Scientist: The starting design is a nanobody against a bacterial histidine phosphotransferase.

The target sequence is: MADLDWNKEFALEQADDDAALLGELLDIFKDSMISDLAAMKTGMDAGNAAQACEAAHSVKGAALSLGIVGISDVALAIEKDCRAGSLEICKKKYPLLLELQEELKKL

The nanobody sequence is: QVQLVETGGGLVQPGGSLRLSCTASGFTVRLEWMTWYRQAPGKQRELVAVITGRGDLTNYTDSVRGRFTISRDNTKNMVYLQMNSLKPEDTAVYYCNVLGDRSWGQGTQVTVSS

The predicted pose of the binder on its target:
């Protein structure tokens, strides 16, 4: 079972204690993650580690900024492996990212 | 060393416009979620605008929506804030940053006054 491990206090602090603004940032992240996971899949299927790496970096940065540790940890692992030219971790963990994306949608 | 330098502030009359620039060094802004914040005297810093790394999706706090535009030029490694229809309540020091980063530059002063 996928766990976002969300540090909501940290996330709220990034939005200067503005809960409505935090909600808008989470909605933008939901949208950007759709695009990023599609790009990651395309890179994976084409053997393009650089494309997967850029997508992983994007997911990681947003998740870190919003305190969603469960997503950022997975994205970081993928990014490190892709930066070294390998798609092994990306292929292994992509299903987990899809599960985490479903949990993100519930926010 | 990572640095963000804000420029373009100044004194302007109500209804005027300014364009703020943020020059990044030590990293690239291309995939980062970039932000503008502002801090008025005696007030807490507030997030004003954000632009996402991929897709360049943007969002704004309600008080500036429709008047301010955040943008990015990846070839120059710069972020901008176009501020139109300025009001006295926009008076503040403006800072750019990566979303979630707590290190602040000097900022650039914007003063809107008759």
């Amino acid at each position: 079972m996928a766990d976002l491990d969300w540090n909501k206090e940290f996330a709220l602090e990034q939005a200067d204690d503005d809960a409505a603004l935090l909600g808008e940032l989470l909605d933008i992240f939901k949208d950007s993650m759709i695009s990023d996971l599609a790009a990651m899949k395309t890179g994976m299927d084409a053997g393009n580690a650089a494309q997967a790496c850029e997508a992983a970096h994007s997911v990681k940065g947003a998740a870190l900024s919003l305190g969603i540790v469960g997503i950022s940890d997975v994205a970081l692992a993928i990014e490190k492996d892709c930066r070294a030219g390998s798609l092994e971790i990306c292929k292994k963990k992509y299903p987990l990212l899809l599960e985490l994306q479903e949990e993100l949608k519930k926010l | 060393q990572v640095q963000l330098v804000e420029t373009g502030g100044g004194l302007v009359q109500p209804g005027g416009s300014l364009r703020l620039s943020c020059t990044a060094s030590g990293f690239t802004v291309r995939l980062e979620w970039m932000t503008w914040y502002r801090q008025a005297p005696g007030k807490q810093r507030e997030l004003v605008a954000v632009i996402t790394g991929r897709g360049d999706l943007t969002n704004y706090t309600d008080s500036v929506r429709g008047r301010f535009t955040i943008s990015r030029d990846n070839t120059k490694n710069m972020v901008y804030l176009q501020m139109n229809s300025l009001k006295p309540e926009d008076t503040a020091v403006y800072y750019c940053n990566v979303l979630g980063d707590r290190s602040w530059g000097q900022g650039t002063q914007v003063t809107v006054s008759s």

How does it sit?

Colleague: It lies across the target's helices. Numbering each chain sequentially, without an antibody scheme, its CDR1 loop meets target Glu54 and His57 and rests Trp33 on a hydrophobic patch. CDR2 reaches target Glu24, Ile28 and Asp36, CDR3 meets target Glu13 and Ser65, and framework Leu47 touches target Asp16 and Leu21. Every structure and binding effect here is computed, not measured.

Scientist: The first round makes the swaps G55S and N59D. Gly55 has no steady contact, while Asn59 hydrogen-bonds to target Glu24 and touches Ile28. Is the variant better, worse or the same for binding?

Colleague: Better, as predicted, so it becomes the incumbent, the design that subsequent swaps build on. Ser55 grazes target Ser32 and Ser35. Asp59 still touches target Ile28 but sits near the like charge of Glu24. Binder Thr52 gains contact with target Ile28, and binder Arg102 bonds to the backbone of target Glu13. These gains may outweigh the repulsion, but neither swap can be credited alone.

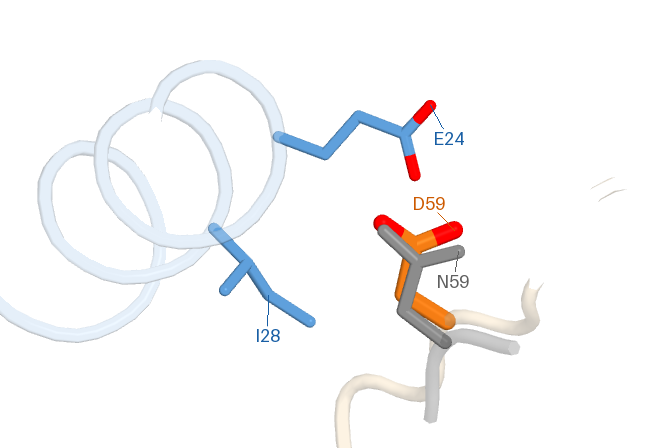
N59D beside target Glu24 and Ile28, with the old side chain gray, the new one orange and target residues blue. Only one of the repeated predictions is pictured each time, with dashes for its possible hydrogen bonds; the discussion ignores those that don't recur across predictions.

Scientist: Leu31 lies against target Glu54 and His57, Gly53 grazes target Ser58, and Leu99's backbone bonds to target Ser65. True or false: L31G, G53R and L99V together would boost affinity.

Colleague: False; predicted affinity drops sharply, and no reliable binding position emerges. Stripping away Leu31's side chain or crowding position 53 could be responsible.

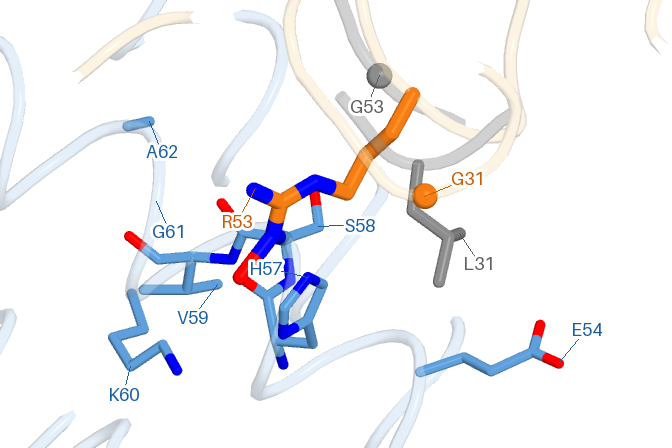
G53R and L31G near target Glu54, His57 and Ser58.

Scientist: Arg30 forms a salt bridge with target Glu54, and Asp59 sits by target Glu24 and Ile28. Will the target be bound less tightly after R30L and D59S?

Colleague: Yes, less tightly in the prediction. Ser59 hydrogen-bonds to target Glu24 but leaves Ile28, and Leu30 has no steady partner. The lost salt bridge and packing may cost more than the new bond returns.

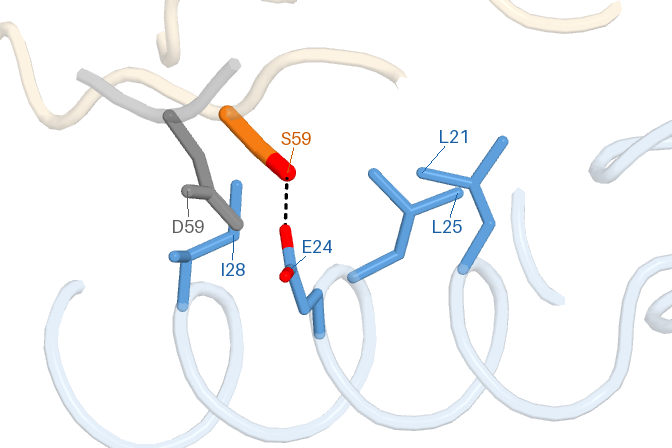
D59S with target Leu21, Glu24, Leu25 and Ile28.

Scientist: Leu57 rests against target Ile28, Asp31 and Ser32. Is L57I better, worse or the same as the incumbent?

Colleague: About the same in predicted binding, so Leu57 stays. Isoleucine touches the same residues, suggesting that either hydrophobic shape fits.

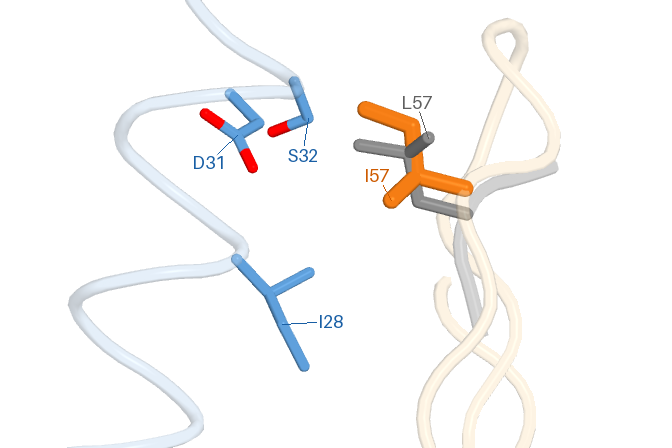
L57I against target Ile28, Asp31 and Ser32.

Scientist: Leu31 touches target Glu54 and His57, and Asp59 touches target Ile28 near Glu24. True or false: L31N with D59N would raise affinity.

Colleague: False; computed affinity goes down. Asn31 keeps only target His57, and Asn59 keeps target Ile28 without bonding to Glu24. Polar asparagine may pack less well at 31, though the swaps are not separated.

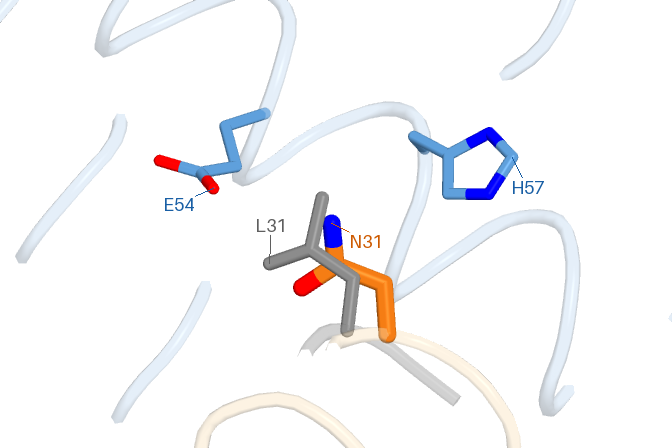
L31N beside target Glu54 and His57.

Scientist: Gly53 just brushes target Ser58. Will binding be looser after G53E?

Colleague: Yes, it is expected to loosen. Glu53 presses on target Ser58 but brings its negative charge near target Asp36. Binder Arg54 loses target Ser58, and binder Leu57 loses target Asp31. Repulsion and crowding are both plausible causes.

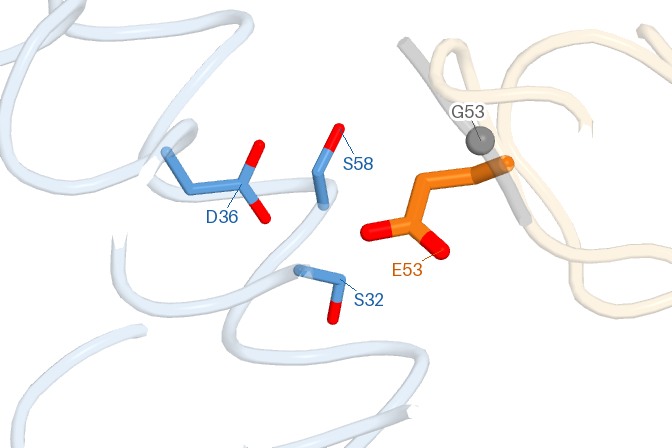
G53E among target Ser32, Asp36 and Ser58.

Scientist: Trp33 covers target Ile28, Phe29 and Ala62, while Thr58 skims target Ile28. Is W33Y with T58H better, worse or the same?

Colleague: Worse, by prediction. Tyr33 keeps target Ala62 and hydrogen-bonds to Ser32, but gives up Ile28 and Phe29. His58 still only skims the target. The smaller ring at 33 probably covers the hydrophobic patch less well.

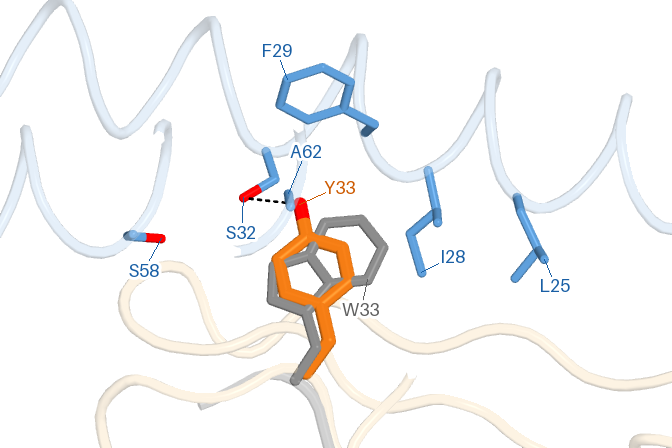
W33Y with target Ile28, Phe29, Ser32 and Ala62.

Scientist: Leu31 meets target Glu54 and His57, Leu57 meets target Ile28, Asp31 and Ser32, and Leu99 meets target Ser65. True or false: L31I, L57A and L99I would strengthen binding.

Colleague: False; modelled binding is far weaker, with no dependable placement to read contacts from. Alanine offers less packing surface and isoleucine branches nearer the backbone, so several small misfits may add up.

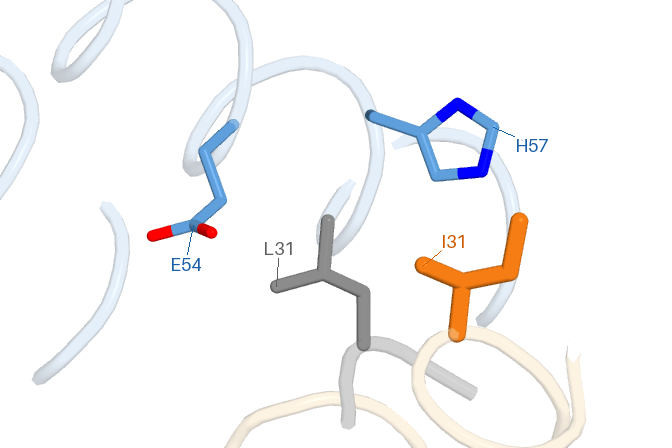
L31I next to target Glu54 and His57.

Scientist: Leu99 touches target Ser65 and bonds to it through the binder's backbone. Will the target be held less tightly after L99Y?

Colleague: No, more tightly in the prediction, and this becomes the incumbent. Tyr99 keeps those contacts, reaches target Leu25 and hydrogen-bonds to the backbone of target Gln14. Binder Gly100 also gains a backbone bond to Gln14. The longer, hydroxyl-tipped side chain seems to span a gap that leucine cannot.

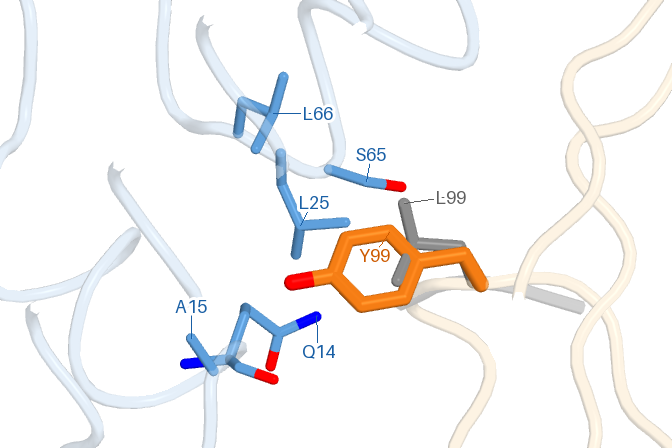
L99Y with target Gln14, Leu25 and Ser65.

Scientist: Val50 lightly touches target Leu25 and Ile28, and Leu57 lies on target Ile28, Asp31 and Ser32. Is V50P with L57I better, worse or the same?

Colleague: Far worse in predicted binding. Pro50 has no steady contact, Ile57 keeps only target Ser32, and binder Leu47 loses target Leu21. Since L57I alone changes little, proline is the likelier cause, perhaps by distorting its strand.

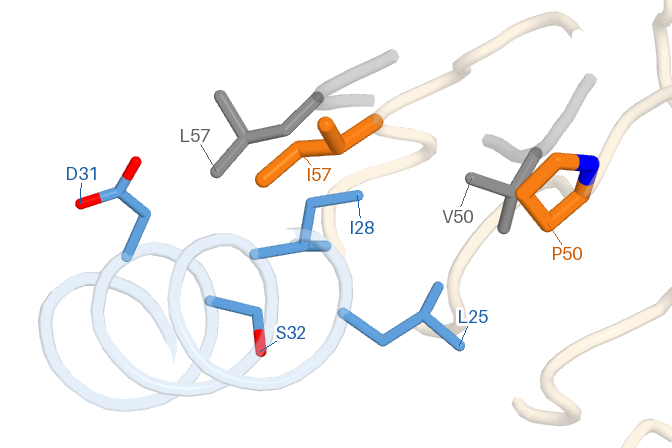
L57I and V50P near target Leu25, Ile28, Asp31 and Ser32.

Scientist: Trp33 sits on target Ile28, Phe29 and Ala62, and Arg102 hydrogen-bonds to target Gln14 and the Glu13 backbone. True or false: W33R with R102K would boost affinity.

Colleague: False; computed affinity falls steeply, and the binder's position becomes uncertain. A charge on the hydrophobic patch is probably costly, and lysine may not reproduce arginine's bonds.

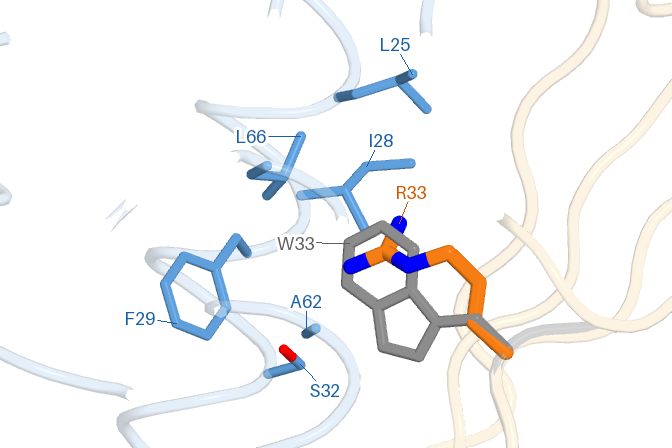
W33R laid onto the earlier design's pose, near target Ile28, Phe29 and Ala62.

Scientist: Arg30 pairs with target Glu54. Will binding be less tight after R30G?

Colleague: Yes, it is predicted to weaken. Gly30 makes no lasting contact. This lone swap suggests that the salt bridge helps, although glycine may also loosen the loop.

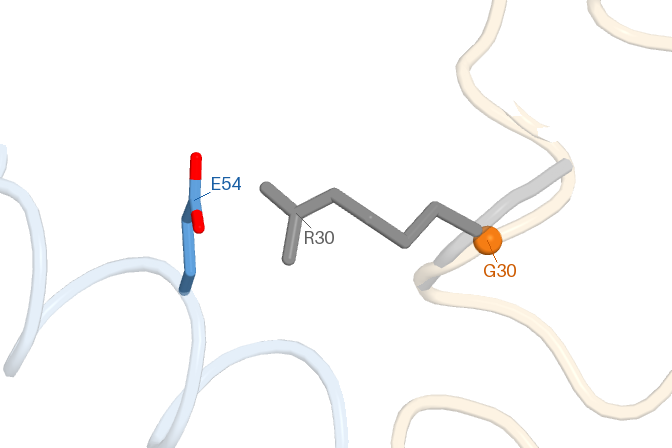
R30G opposite target Glu54.

Scientist: Arg54 forms a salt bridge with target Asp36, and Tyr99 reaches target Gln14, Leu25 and Ser65. Is R54G with Y99L better, worse or the same?

Colleague: Far worse, as modelled. Gly54 has no steady partner, and Leu99 retains only target Ser65. Undoing the tyrosine gain probably explains part of the drop, and losing the salt bridge likely adds to it.

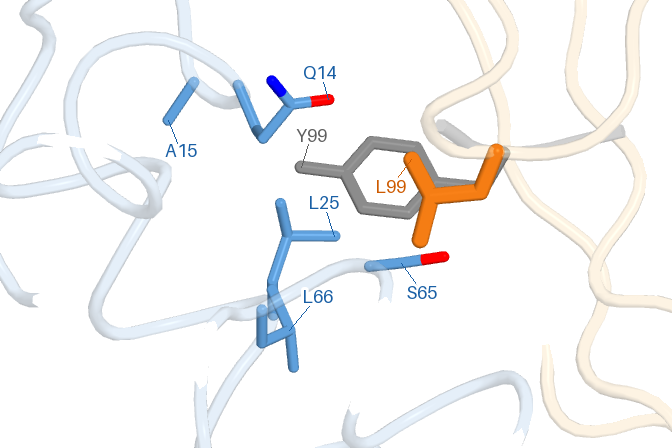
Y99L with target Gln14, Leu25 and Ser65.

Scientist: Glu32 hydrogen-bonds to target His57, and Gly100's backbone to target Gln14. True or false: E32L with G100D would increase affinity.

Colleague: False; expected affinity is much lower, and no convincing arrangement appears. Leucine's side chain cannot make the histidine bond, and aspartate might disturb CDR3, but there are no trustworthy contacts to settle it.

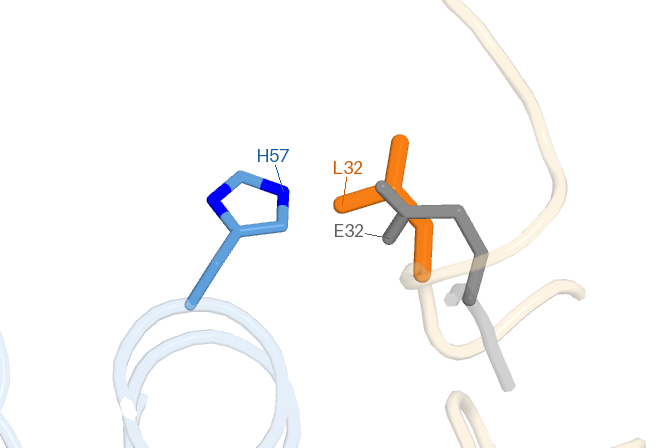
E32L beside target His57.

Scientist: Leu31 rests on target Glu54 and His57, and Arg54 pairs with target Asp36. Will the target be bound less tightly after L31M and R54P?

Colleague: Yes, far less tightly by prediction. Met31 keeps leucine's partners, but Pro54 only grazes target Asp36 and Ser58, and binder Thr52 loses target Ser32. That points toward the missing salt bridge or proline's constraint on the loop.

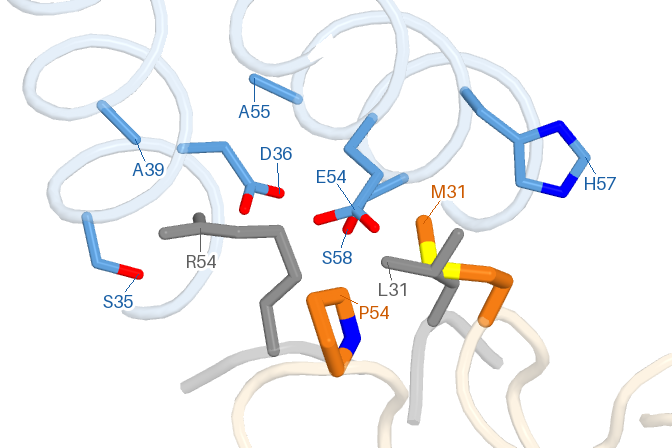
R54P and L31M near target Asp36, Glu54, His57 and Ser58.

Scientist: Arg30 pairs with target Glu54, Leu57 touches target Ile28, Asp31 and Ser32, and Asp59 lies by target Glu24 and Ile28. Is R30S with L57I and D59N better, worse or the same?

Colleague: About the same in computed binding, so the incumbent stays. Ser30 loses the salt bridge, Ile57 keeps its partners, Asn59 hydrogen-bonds to target Glu24, and binder Trp33 gains target Leu25. Replacing repulsion with a bond at 59 may offset the loss at 30.

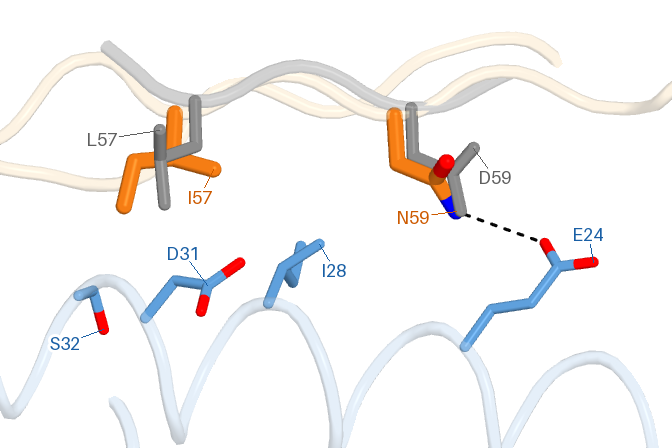
L57I and D59N with target Glu24, Ile28, Asp31 and Ser32.

Scientist: Val50 skims target Leu25 and Ile28, Asp59 touches target Ile28 near Glu24, and Tyr99 contacts target Gln14, Leu25 and Ser65. True or false: V50S, D59W and Y99H would boost affinity.

Colleague: True, predicted affinity goes up, making this the incumbent. Trp59 lies against target Leu21 and Ile28 and hydrogen-bonds to Glu24. His99 still touches target Leu25 and Ser65 but lacks the earlier hydrogen bonds. Ser50 has no steady contact, while binder Leu47 gains target Leu25. Tryptophan's broad ring and NH donor plausibly suit this mixed surface, though its effect is not isolated.

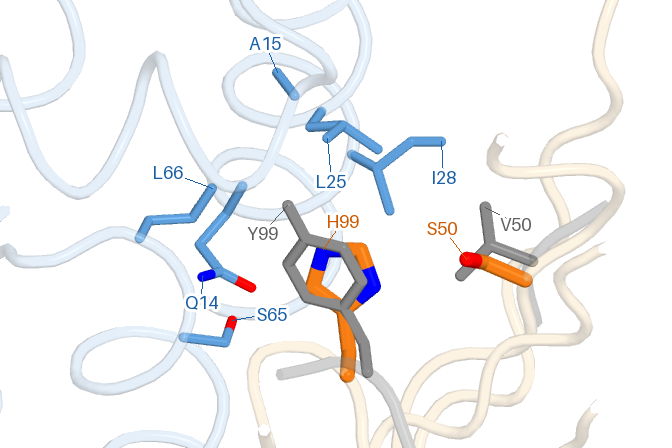
Y99H and V50S near target Gln14, Leu25, Ile28 and Ser65.

Scientist: Gly53 now bonds through its backbone to target Ser58, and Arg102 forms a salt bridge with target Glu13. Will binding be looser after G53K and R102K?

Colleague: Yes, much looser as modelled, with no reliable placement. Every larger residue tried at 53 accompanies a decline, suggesting little room there, but R102K may contribute too.

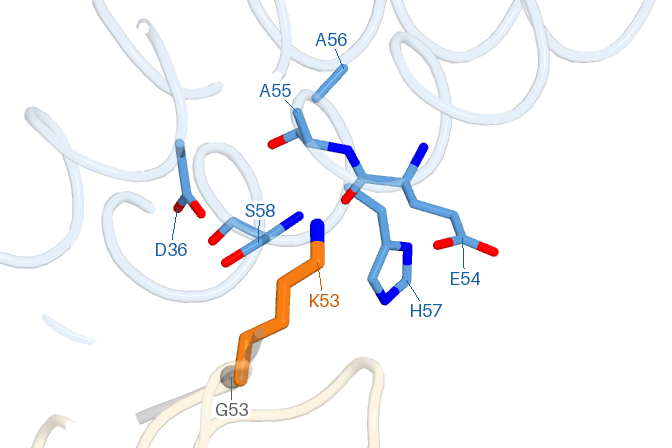
G53K laid onto the earlier design's pose, near target Asp36, Glu54 and Ser58.

Scientist: Glu32 bonds to target His57, Thr52 touches target Ser32, and Leu57 touches target Asp31 and Ser32. Is E32K with T52L and L57D better, worse or the same?

Colleague: Far worse in the prediction, and the complex has no well-defined arrangement. Reversing the charge at 32, adding bulk at 52 and placing an acid near target Asp31 could each hurt.

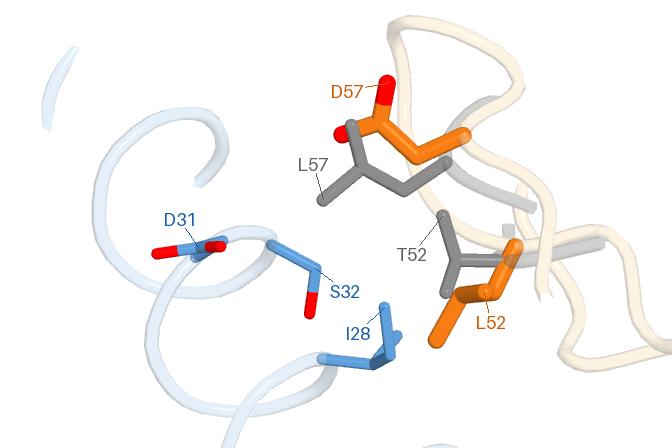
L57D and T52L laid onto the earlier design's pose, beside target Ile28, Asp31 and Ser32.

Scientist: Which design is best overall?

Colleague: The one carrying V50S, G55S, N59W and L99H relative to the start. It is predicted to bind far better than the starting design, with a confidently modelled interface.

Its sequence is: QVQLVETGGGLVQPGGSLRLSCTASGFTVRLEWMTWYRQAPGKQRELVASITGRSDLTWYTDSVRGRFTISRDNTKNMVYLQMNSLKPEDTAVYYCNVHGDRSWGQGTQVTVSS

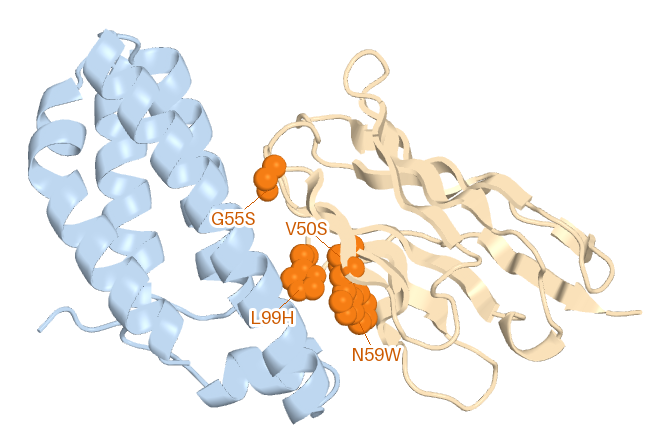
The whole final complex, with the target pale blue, the binder pale orange and side chains that differ from the start as orange spheres.

Scientist: What does this target want from a binder?

Colleague: The predictions favor large aromatics on its hydrophobic surface: Trp33 over target Ile28, Phe29, Ala62 and Leu66, and Trp59 over target Leu21 and Ile28, with a bond to Glu24. At binder position 99 they favor a ring that reaches target Leu25 and Ser65. Tyrosine helps on its own, while histidine is supported only in combination. Leucine suits binder position 31, and leucine or isoleucine suits 57.

Around that core, they favor arginines facing acids, with binder Arg54, Arg30 and Arg102 meeting target Asp36, Glu54 and Glu13 respectively, although losing Arg30 can apparently be offset. They also favor keeping binder Glu32 for target His57 and a small Gly53 beside target Ser58. They argue against bulk at binder position 53, a smaller or charged residue at 33, and proline at 50 or 54, with the caution that much of this evidence comes from swaps made together.